# Antibody Fv variants against a Vulcanisaeta ACT domain protein

The target is an amino acid-binding ACT domain protein from Vulcanisaeta.

Target sequence: MSTGANFLRMIEDMQRLFTKLYDLAMTIQGGVFIIHVAIPNEPGTLGRVLTTIEAATGLNLLLAYAYGWPGEAIGYALLVYPAGNSDEMGKKLVEASKSAGAIILGAYKIENKML

Starting Fv, numbered sequentially along each chain: VH: EVQLVESGGGLVQPGGSLRLSCAASGFNFSLQTMNWVRQAPGKGLEWVGEILSIFADYTTHYAESVKGRFTISRDDSKNSLYLQMNSLKTEDTAVYYCARTQFFKFLLDEDEKDKNPWGQGTTVTVSS VL: DIVMTQTPLSLSVTPGQPASISCKSSQSLQNSGGNTYLNWVLQKPGQSPQRLIYEVSNRASGVPDRFSGSGSGTDFTLKISRVEAEDVGVYYCMQDLARLTFGQGTKLEIK

The predicted pose of the binder on its target:
């Protein structure tokens, strides 16, 4: 498979980000939690945040979309985790993110009502 | 404060067409499922159809009684919901409400489930 | 579609007395995530519908504590501990687990 074909597929996937979040939520019991964070725009920072969240919650990261602009001190990430049976795990995600040094911009749930 | 304001109702003859609008404010309209619900004179509430958010690619569903005749659309940039009604019948006479159902739950600062999901309605009368 | 069945369809109650309305669904309103998607809606004379109860038992903002909801699975109950004149209207149970469906309505009258 050519690297050009891989790149075009990636562009298609990015254009469908919203439907991918819906598709993901519909495959998971209870849906998904979405955490929107601000973090220092520095090497290694997102990795440390993700490791801290995993250690505190045990949840498997399903999707991460990170963005930031060169020269900006703050970067951003949208992190998606399985919701399961309990909104209390959503609160744990928020607290773990804060303890890892992230500023919480929002926390959300897309419910999978039919599973 | 959440507000839903329906408009576009009126008197129309059988076989005619009418387009209803619903203006939304006070909540994240683009993130939620929107519905049309109607109430015929002296009758109960009847679901007409829904349109899901952009996360579900604006998928629509309709009650069997209106399928093929009614079309739901939305314009998230204008916080507006629409109902295009074609081939109207006398049994379509009703007060039409727009209503929000929660798709996207906010965990930190807002419980949208606590807020009233209903507008004030607009009246459609189909008679010769 | 999920069929919602209300009983009774009409109530006549002396002020200060309790009232109870039953709602049954054709399938469980509880999803695999543990939430139960049963709501109660009141339509006062000449007004649009307004939510009273969400997720079985939670009162909407501004709803007096004489209103309570209970139930699980397919069987649900709305109770009014002491009916007041302002409580007149039509009460609907409603589910939002799937496509919205409503009970037939229960008309509450004073006397």
């Amino acid at each position: 498979m050519s690297t050009g074909a891989n790149f075009l597929r990636m562009i298609e996937d990015m254009q469908r980000l919203f439907t991918k979040l819906y598709d993901l939520a519909m495959t998971i019991q209870g849906g998904v939690f979405i955490i929107h964070v601000a973090i220092p725009n520095e090497p290694g920072t997102l990795g440390r945040v993700l490791t801290t969240i995993e250690a505190a919650t045990g949840l498997n990261l399903l999707l991460a979309y990170a963005y930031g602009w060169p020269g900006e001190a703050i970067g951003y990430a949208l992190l998606v985790y399985p919701a399961g049976n309990s909104d209390e795990m959503g609160k744990k995600l928020v607290e773990a993110s804060k303890s890892a040094g992230a500023i919480i911009l929002g926390a959300y749930k897309i419910e999978n009502k039919m599973l | 404060e959440v507000q839903l304001v329906e408009s576009g109702g009126g008197l129309v003859q059988p076989g005619g067409s009418l387009r209803l609008s619903c203006a939304a404010s006070g909540f994240n309209f683009s993130l939620q499922t929107m519905n049309w619900v109607r109430q015929a004179p002296g009758k109960g509430l009847e679901w007409v159809g829904e349109i899901l958010s952009i996360f579900a690619d604006y998928t629509t569903h309709y009650a069997e009684s209106v399928k093929g005749r009614f079309t739901i659309s939305r314009d998230d940039s204008k916080n507006s919901l629409y109902l295009q009604m074609n081939s109207l019948k006398t049994e379509d006479t009703a007060v039409y409400y727009c209503a929000r159902t929660q798709f996207f739950k906010f965990l930190l600062d807002e419980d949208e489930k606590d807020k009233n999901p209903w507008g004030q309605g607009t009246t459609v009368t189909v008679s010769s | 579609d999920i069929v919602m069945t209300q009983t009774p369809l009409s109530l006549s109650v002396t002020p200060g007395q309790p009232a109870s309305i039953s709602c049954k669904s054709s399938q469980s309103l509880q999803n695999s995530g543990g939430n139960t998607y049963l709501n109660w809606v009141l339509q006062k004379p000449g007004q649009s519908p307004q939510r009273l109860i969400y997720e079985v038992s939670n009162r909407a903002s501004g709803v007096p504590d004489r209103f309570s909801g209970s139930g699980s699975g397919t069987d649900f109950t709305l109770k009014i501990s002491r009916v007041e004149a302002e409580d007149v209207g039509v009460y609907y149970c409603m589910q939002d687990l799937a496509r919205l469906t409503f009970g037939q309505g229960t008309k509450l009258e004073i006397k």

All structures and binding outcomes here are computational predictions, and none comes from an assay.

## CDR-H3 and the light-chain loops

The first candidate, VH L108E + VL L97I, underperforms the starting design in silico. In that parent, VH L108 in CDR-H3 lies against target V94, G106 and A107, while VL L97 in CDR-L3 rests on target K113. The candidate has no reliably modelled pose. A charged glutamate on a nonpolar patch is a plausible cost, but its effect cannot be separated from that of the isoleucine.

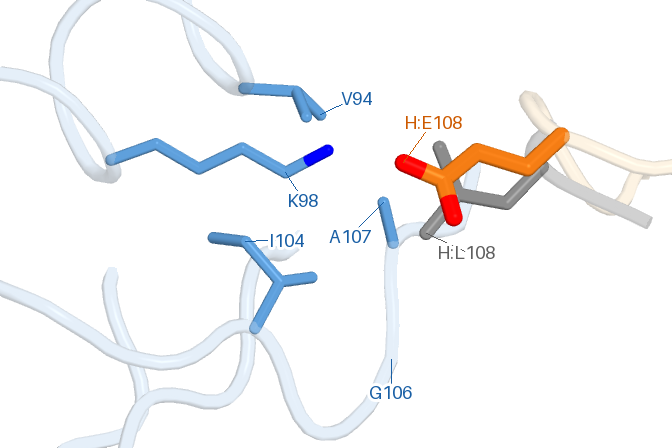
VH L108E near target V94, G106 and A107, with the old side chain in gray, the new one in orange and target residues in blue. The close-ups each come from a single predicted structure, whose polar contacts are dashed; the discussion ignores those that don't recur across predictions.

VH F106I is predicted to be neutral, so the parent stays. Phenylalanine and isoleucine both pack against target Y108 from this CDR-H3 position, which suggests that the contact does not depend on an aromatic ring in the binder.

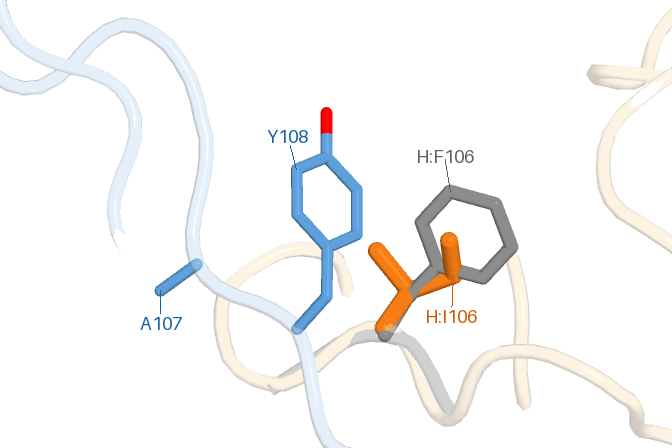
VH F106I beside target A107 and Y108.

VL S32A + VL G33Q is favored by the calculation and becomes the parent. In CDR-L1, the serine packs and hydrogen-bonds with target Q29 and L115, whereas the alanine only grazes target N85 and L115. Next door, the glycine scarcely reaches the target, but the glutamine settles against target G30 and N85. The longer side chain may fill enough space to offset the lost hydrogen bonds, although the gain can only be assigned to the pair.

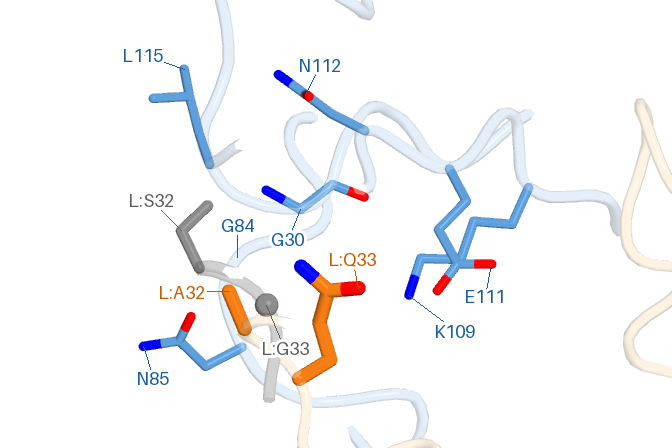
VL S32A + VL G33Q among target G30, G84, N85 and L115.

## CDR-H2 and the CDR-L1 tyrosine

VH I54H + VL Y37F is predicted to be strongly deleterious. In the parent, VH I54 in CDR-H2 just brushes target T19, while VL Y37 hydrogen-bonds to target E111 and lies against target K113. Phenylalanine keeps the ring but lacks the hydroxyl needed for that bond. This is a reasonable suspect, though with no dependable pose and a histidine introduced alongside it, the cause stays open.

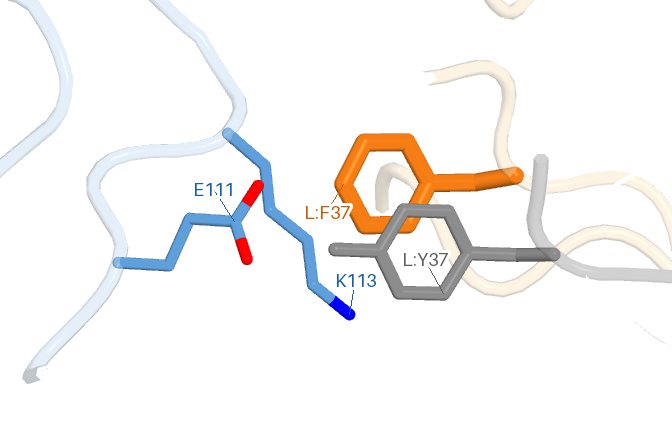
VL Y37F with target E111 and K113.

The calculation disfavors VH F55I. The parent's phenylalanine meets F18 on a target helix, and the candidate cannot be placed with confidence. A smaller, β-branched side chain probably covers this hydrophobic surface less well than a flat ring.

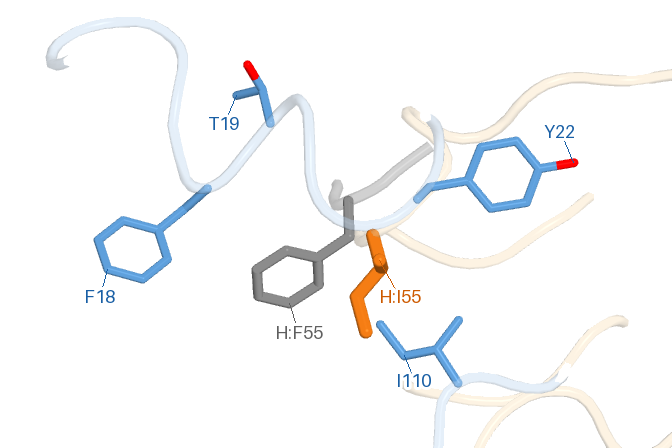
VH F55I near target F18, Y22 and I110.

VH A56I underperforms by a wide margin in silico. The alanine's methyl group sits against target Y22, and the isoleucine version yields no trustworthy pose. The likely reading is that CDR-H2 approaches the helix too closely here to accommodate a bulky branch.

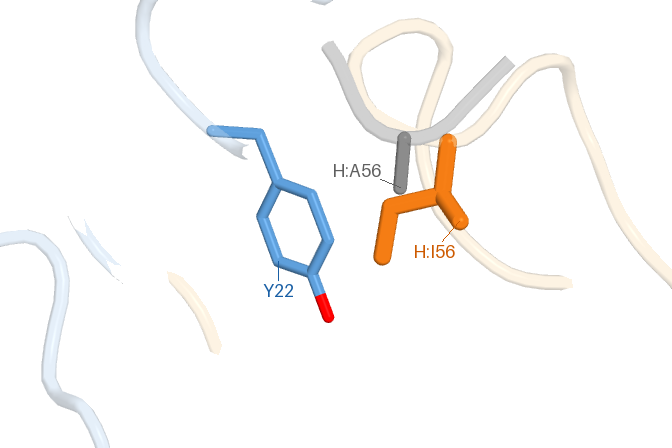
VH A56I next to target Y22.

## The center of CDR-H3

VH F103V is disfavored by the calculation. The parent's VH F103 also leans on target Y22, so CDR-H2 and CDR-H3 converge on that tyrosine. The candidate's pose is uncertain, but valine may simply be too short to maintain the contact.

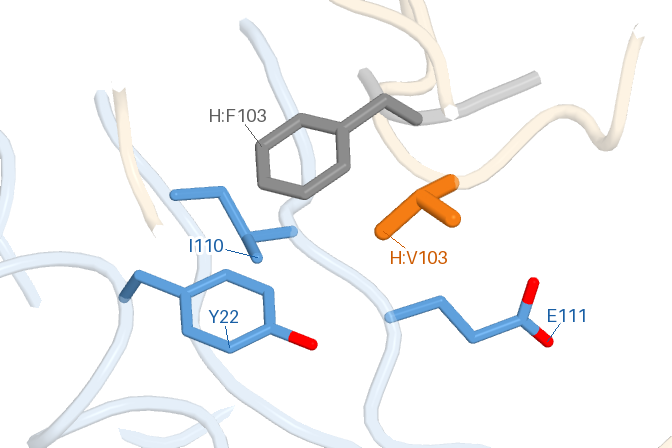
VH F103V with target Y22, I110 and E111.

For VH K105E, the predicted effect is severely deleterious. The lysine forms a salt bridge with target D87, packs against target K109 and shares a main-chain hydrogen bond with it. No convincing complex emerges with glutamate. It could in principle keep the backbone bond, so the more likely problem is that attraction to target D87 turns into repulsion.

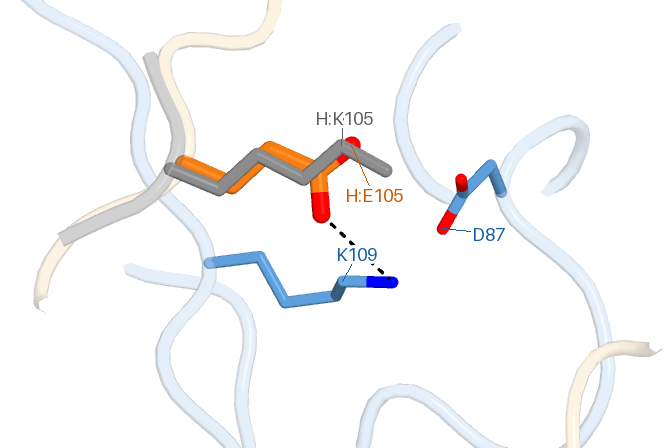
VH K105E alongside target D87 and K109.

VH F104R greatly underperforms the parent in silico. The phenylalanine packs against I110 on a target strand, and the arginine candidate has no reliable placement. Burying a charged guanidinium group against this nonpolar surface would presumably cost hydration with little in return.

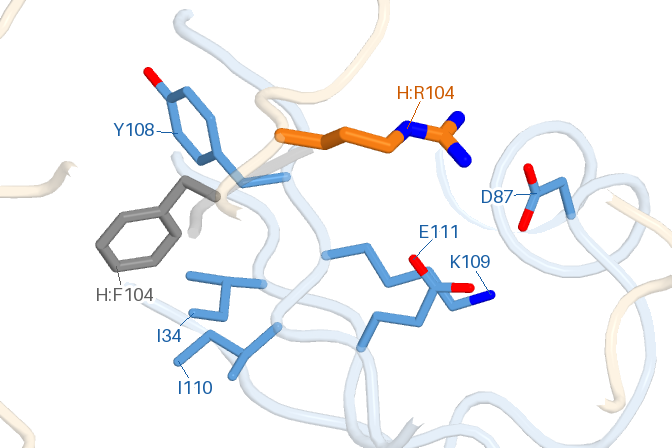
VH F104R laid onto the parent's pose, near target I34, Y108 and I110.

## The helix-facing loop and the E111 contact

VH I54L + VL Y37A is heavily disfavored by the calculation. Leucine is a conservative replacement for a residue that only skims target T19. Alanine, however, removes both the hydroxyl that bonds to target E111 and the ring that lies on target K113. Chemistry points to the lost tyrosine, but the pose is unresolved and the pair does not isolate it.

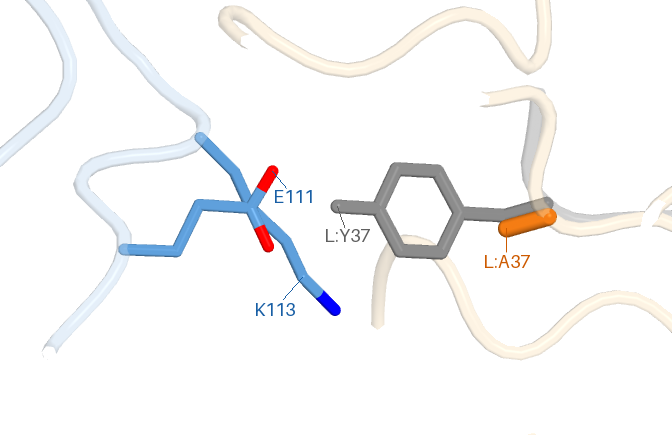
VL Y37A superimposed on the parent's pose, with target E111 and K113.

VH L52M + VH I54Y is also predicted to be highly deleterious, and gives no credible pose. In the parent, VH L52 makes only glancing contact with target Y22, as VH I54 does with target T19. Such light contacts do not explain so large a loss. Either substitution might crowd the helix or alter the shape of CDR-H2.

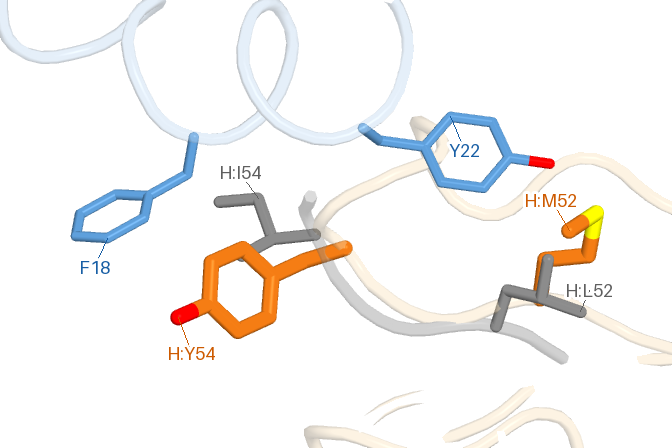
VH L52M + VH I54Y near target F18 and Y22.

VH F55L underperforms in silico. Leucine keeps the contact with target F18 and adds target I110. Elsewhere, VL Q33 gains a hydrogen bond to the backbone of target G84, and VL L97 reaches target M114. These contacts do not account for the decline, but since isoleucine and leucine both fall short, VH position 55 seems to prefer the aromatic ring.

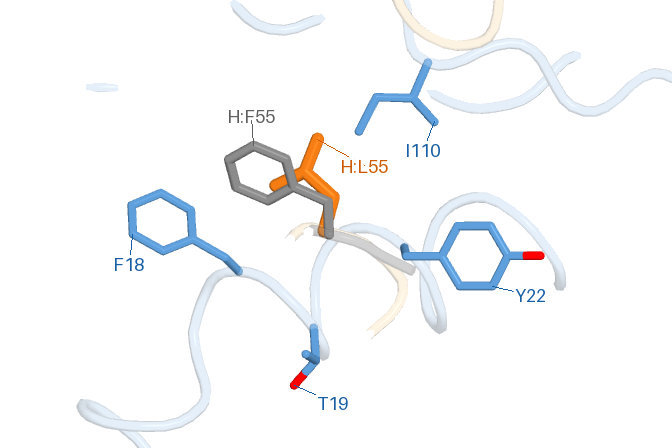
VH F55L with target F18, Y22 and I110.

## Aromatic positions in CDR-H3 and CDR-L1

The calculation strongly disfavors VH F104Y. Tyrosine adds only a hydroxyl to the ring that rests on target I110, yet the complex can no longer be modelled confidently. Together with the arginine result, this suggests a snug, nonpolar site with little tolerance for extra length or polarity.

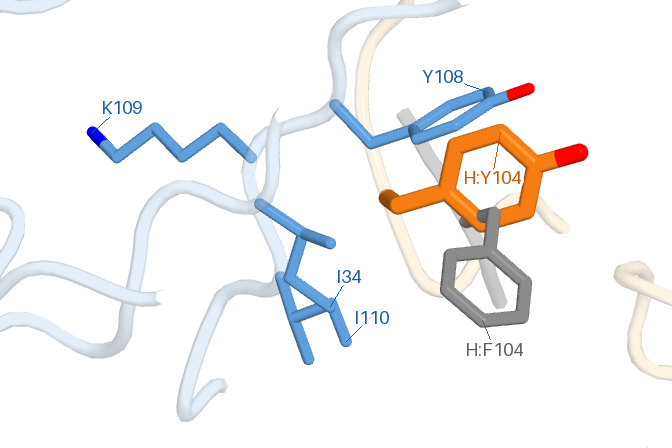
VH F104Y among target I34, Y108 and I110.

VH F103L outperforms the parent in silico and is carried forward. Leucine packs against target Y22 just as phenylalanine does, so the contact partner alone does not explain the gain. It reaches farther than valine and is less bulky than phenylalanine, which may give it the best fit of the three.

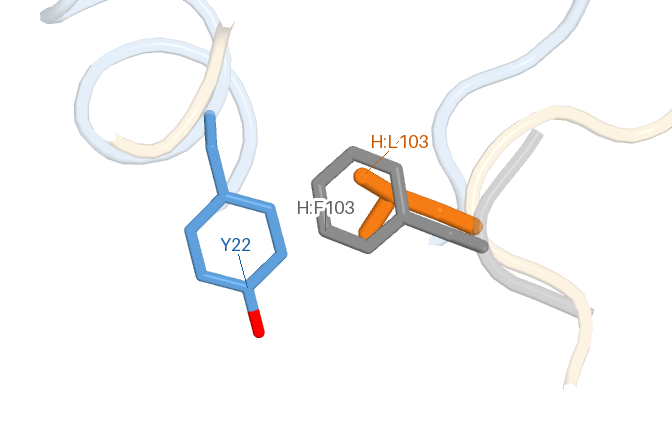
VH F103L against target Y22.

VH F106M + VL Q33T is predicted to be neutral and is not kept. Methionine preserves the packing on target Y108, which VH L31 in CDR-H1 now also touches. Threonine retains target N85 but loses the glutamine's contact with target G30, along with the hydrogen bond it makes in this parent to the backbone of target L115. Both substitutions may matter little, or their effects may cancel.

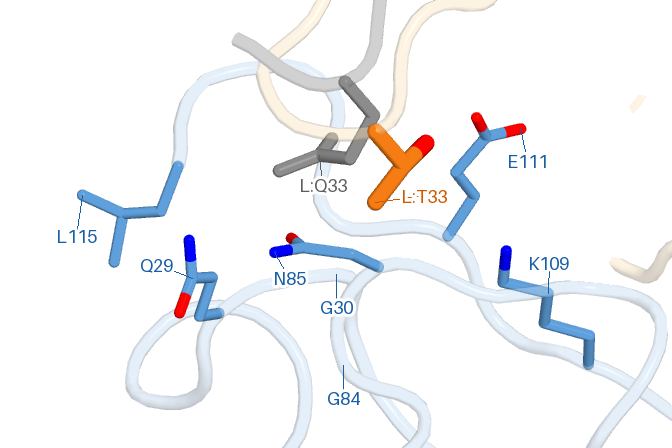
VL Q33T near target G30, N85 and L115.

VL Y37T sharply underperforms in silico, with no dependable pose. Threonine has a hydroxyl, but it is probably too short to reach target E111, and it offers target K113 no ring to lie against. This single substitution shows that the tyrosine matters to the prediction in its own right. Its loss could explain the earlier pairs that replace it, though their VH I54 substitutions may also contribute.

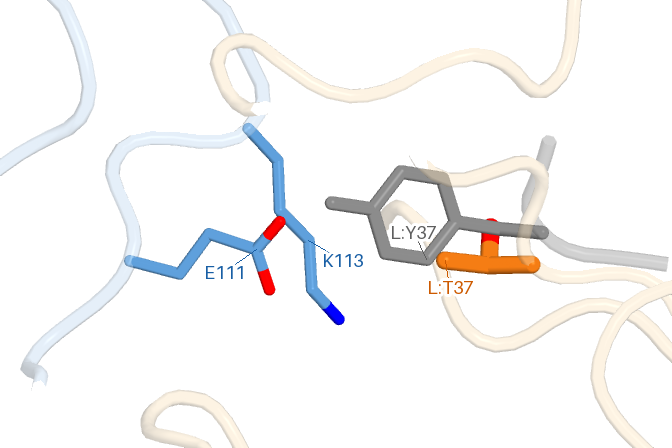
VL Y37T overlaid on the parent's pose, beside target E111 and K113.

VH F106D is predicted to be beneficial and becomes the parent. Aspartate still contacts target Y108, while VH L31 gains packing on that tyrosine and VH L107 on target G90. A smaller, polar residue may let the neighboring loops settle closer. The VH L31 contact also appears in the neutral methionine-containing candidate, so it is unlikely to be the whole explanation.

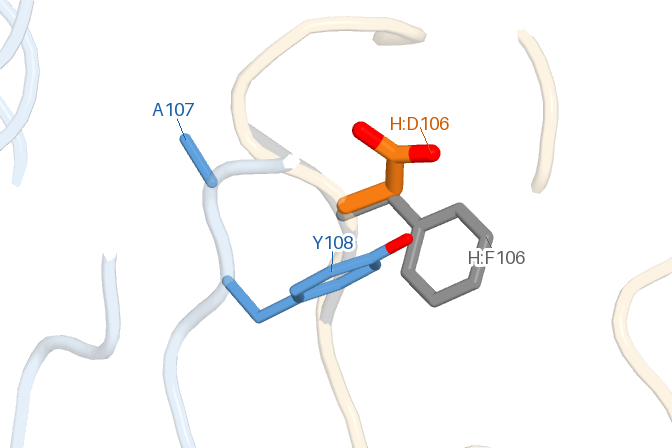
VH F106D with target A107 and Y108.

## The interface as a whole

The best design carries VH F103L + VH F106D + VL S32A + VL G33Q. It far outperforms the starting Fv in silico, and its interface is modelled with confidence.

Final sequence: VH: EVQLVESGGGLVQPGGSLRLSCAASGFNFSLQTMNWVRQAPGKGLEWVGEILSIFADYTTHYAESVKGRFTISRDDSKNSLYLQMNSLKTEDTAVYYCARTQLFKDLLDEDEKDKNPWGQGTTVTVSS VL: DIVMTQTPLSLSVTPGQPASISCKSSQSLQNAQGNTYLNWVLQKPGQSPQRLIYEVSNRASGVPDRFSGSGSGTDFTLKISRVEAEDVGVYYCMQDLARLTFGQGTKLEIK

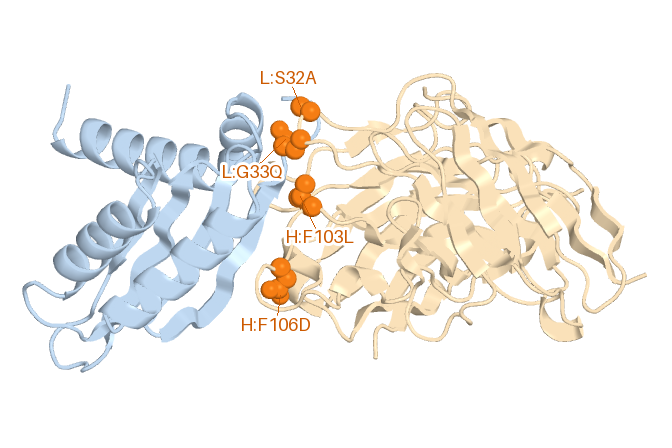
The final complex, with the target in pale blue, the Fv in pale orange and side chains that differ from the start as orange spheres.

Along the target strand from A107 to I110, the predictions favor a largely hydrophobic CDR-H3, with phenylalanine at VH 104 against target I34, Y108 and I110, and lysine at VH 105 paired with target D87. VH L107 and VH L108 extend the nonpolar packing, although neither is tested alone. VH 106 is permissive and does best with aspartate among the residues tried.

On the target helix bearing F18 and Y22, they favor an aromatic ring at VH 55, a small side chain at VH 56 and leucine at VH 103. In the light chain, they favor tyrosine at VL 37 to engage target E111 and K113, and the combination of VL A32 and VL Q33 near target G30, N85 and L115.

The changes they disfavor most are charge reversal at VH 105, a longer or more polar residue at VH 104, bulk at VH 56, loss of the VL 37 tyrosine, and the joint introduction of methionine and tyrosine at VH 52 and VH 54.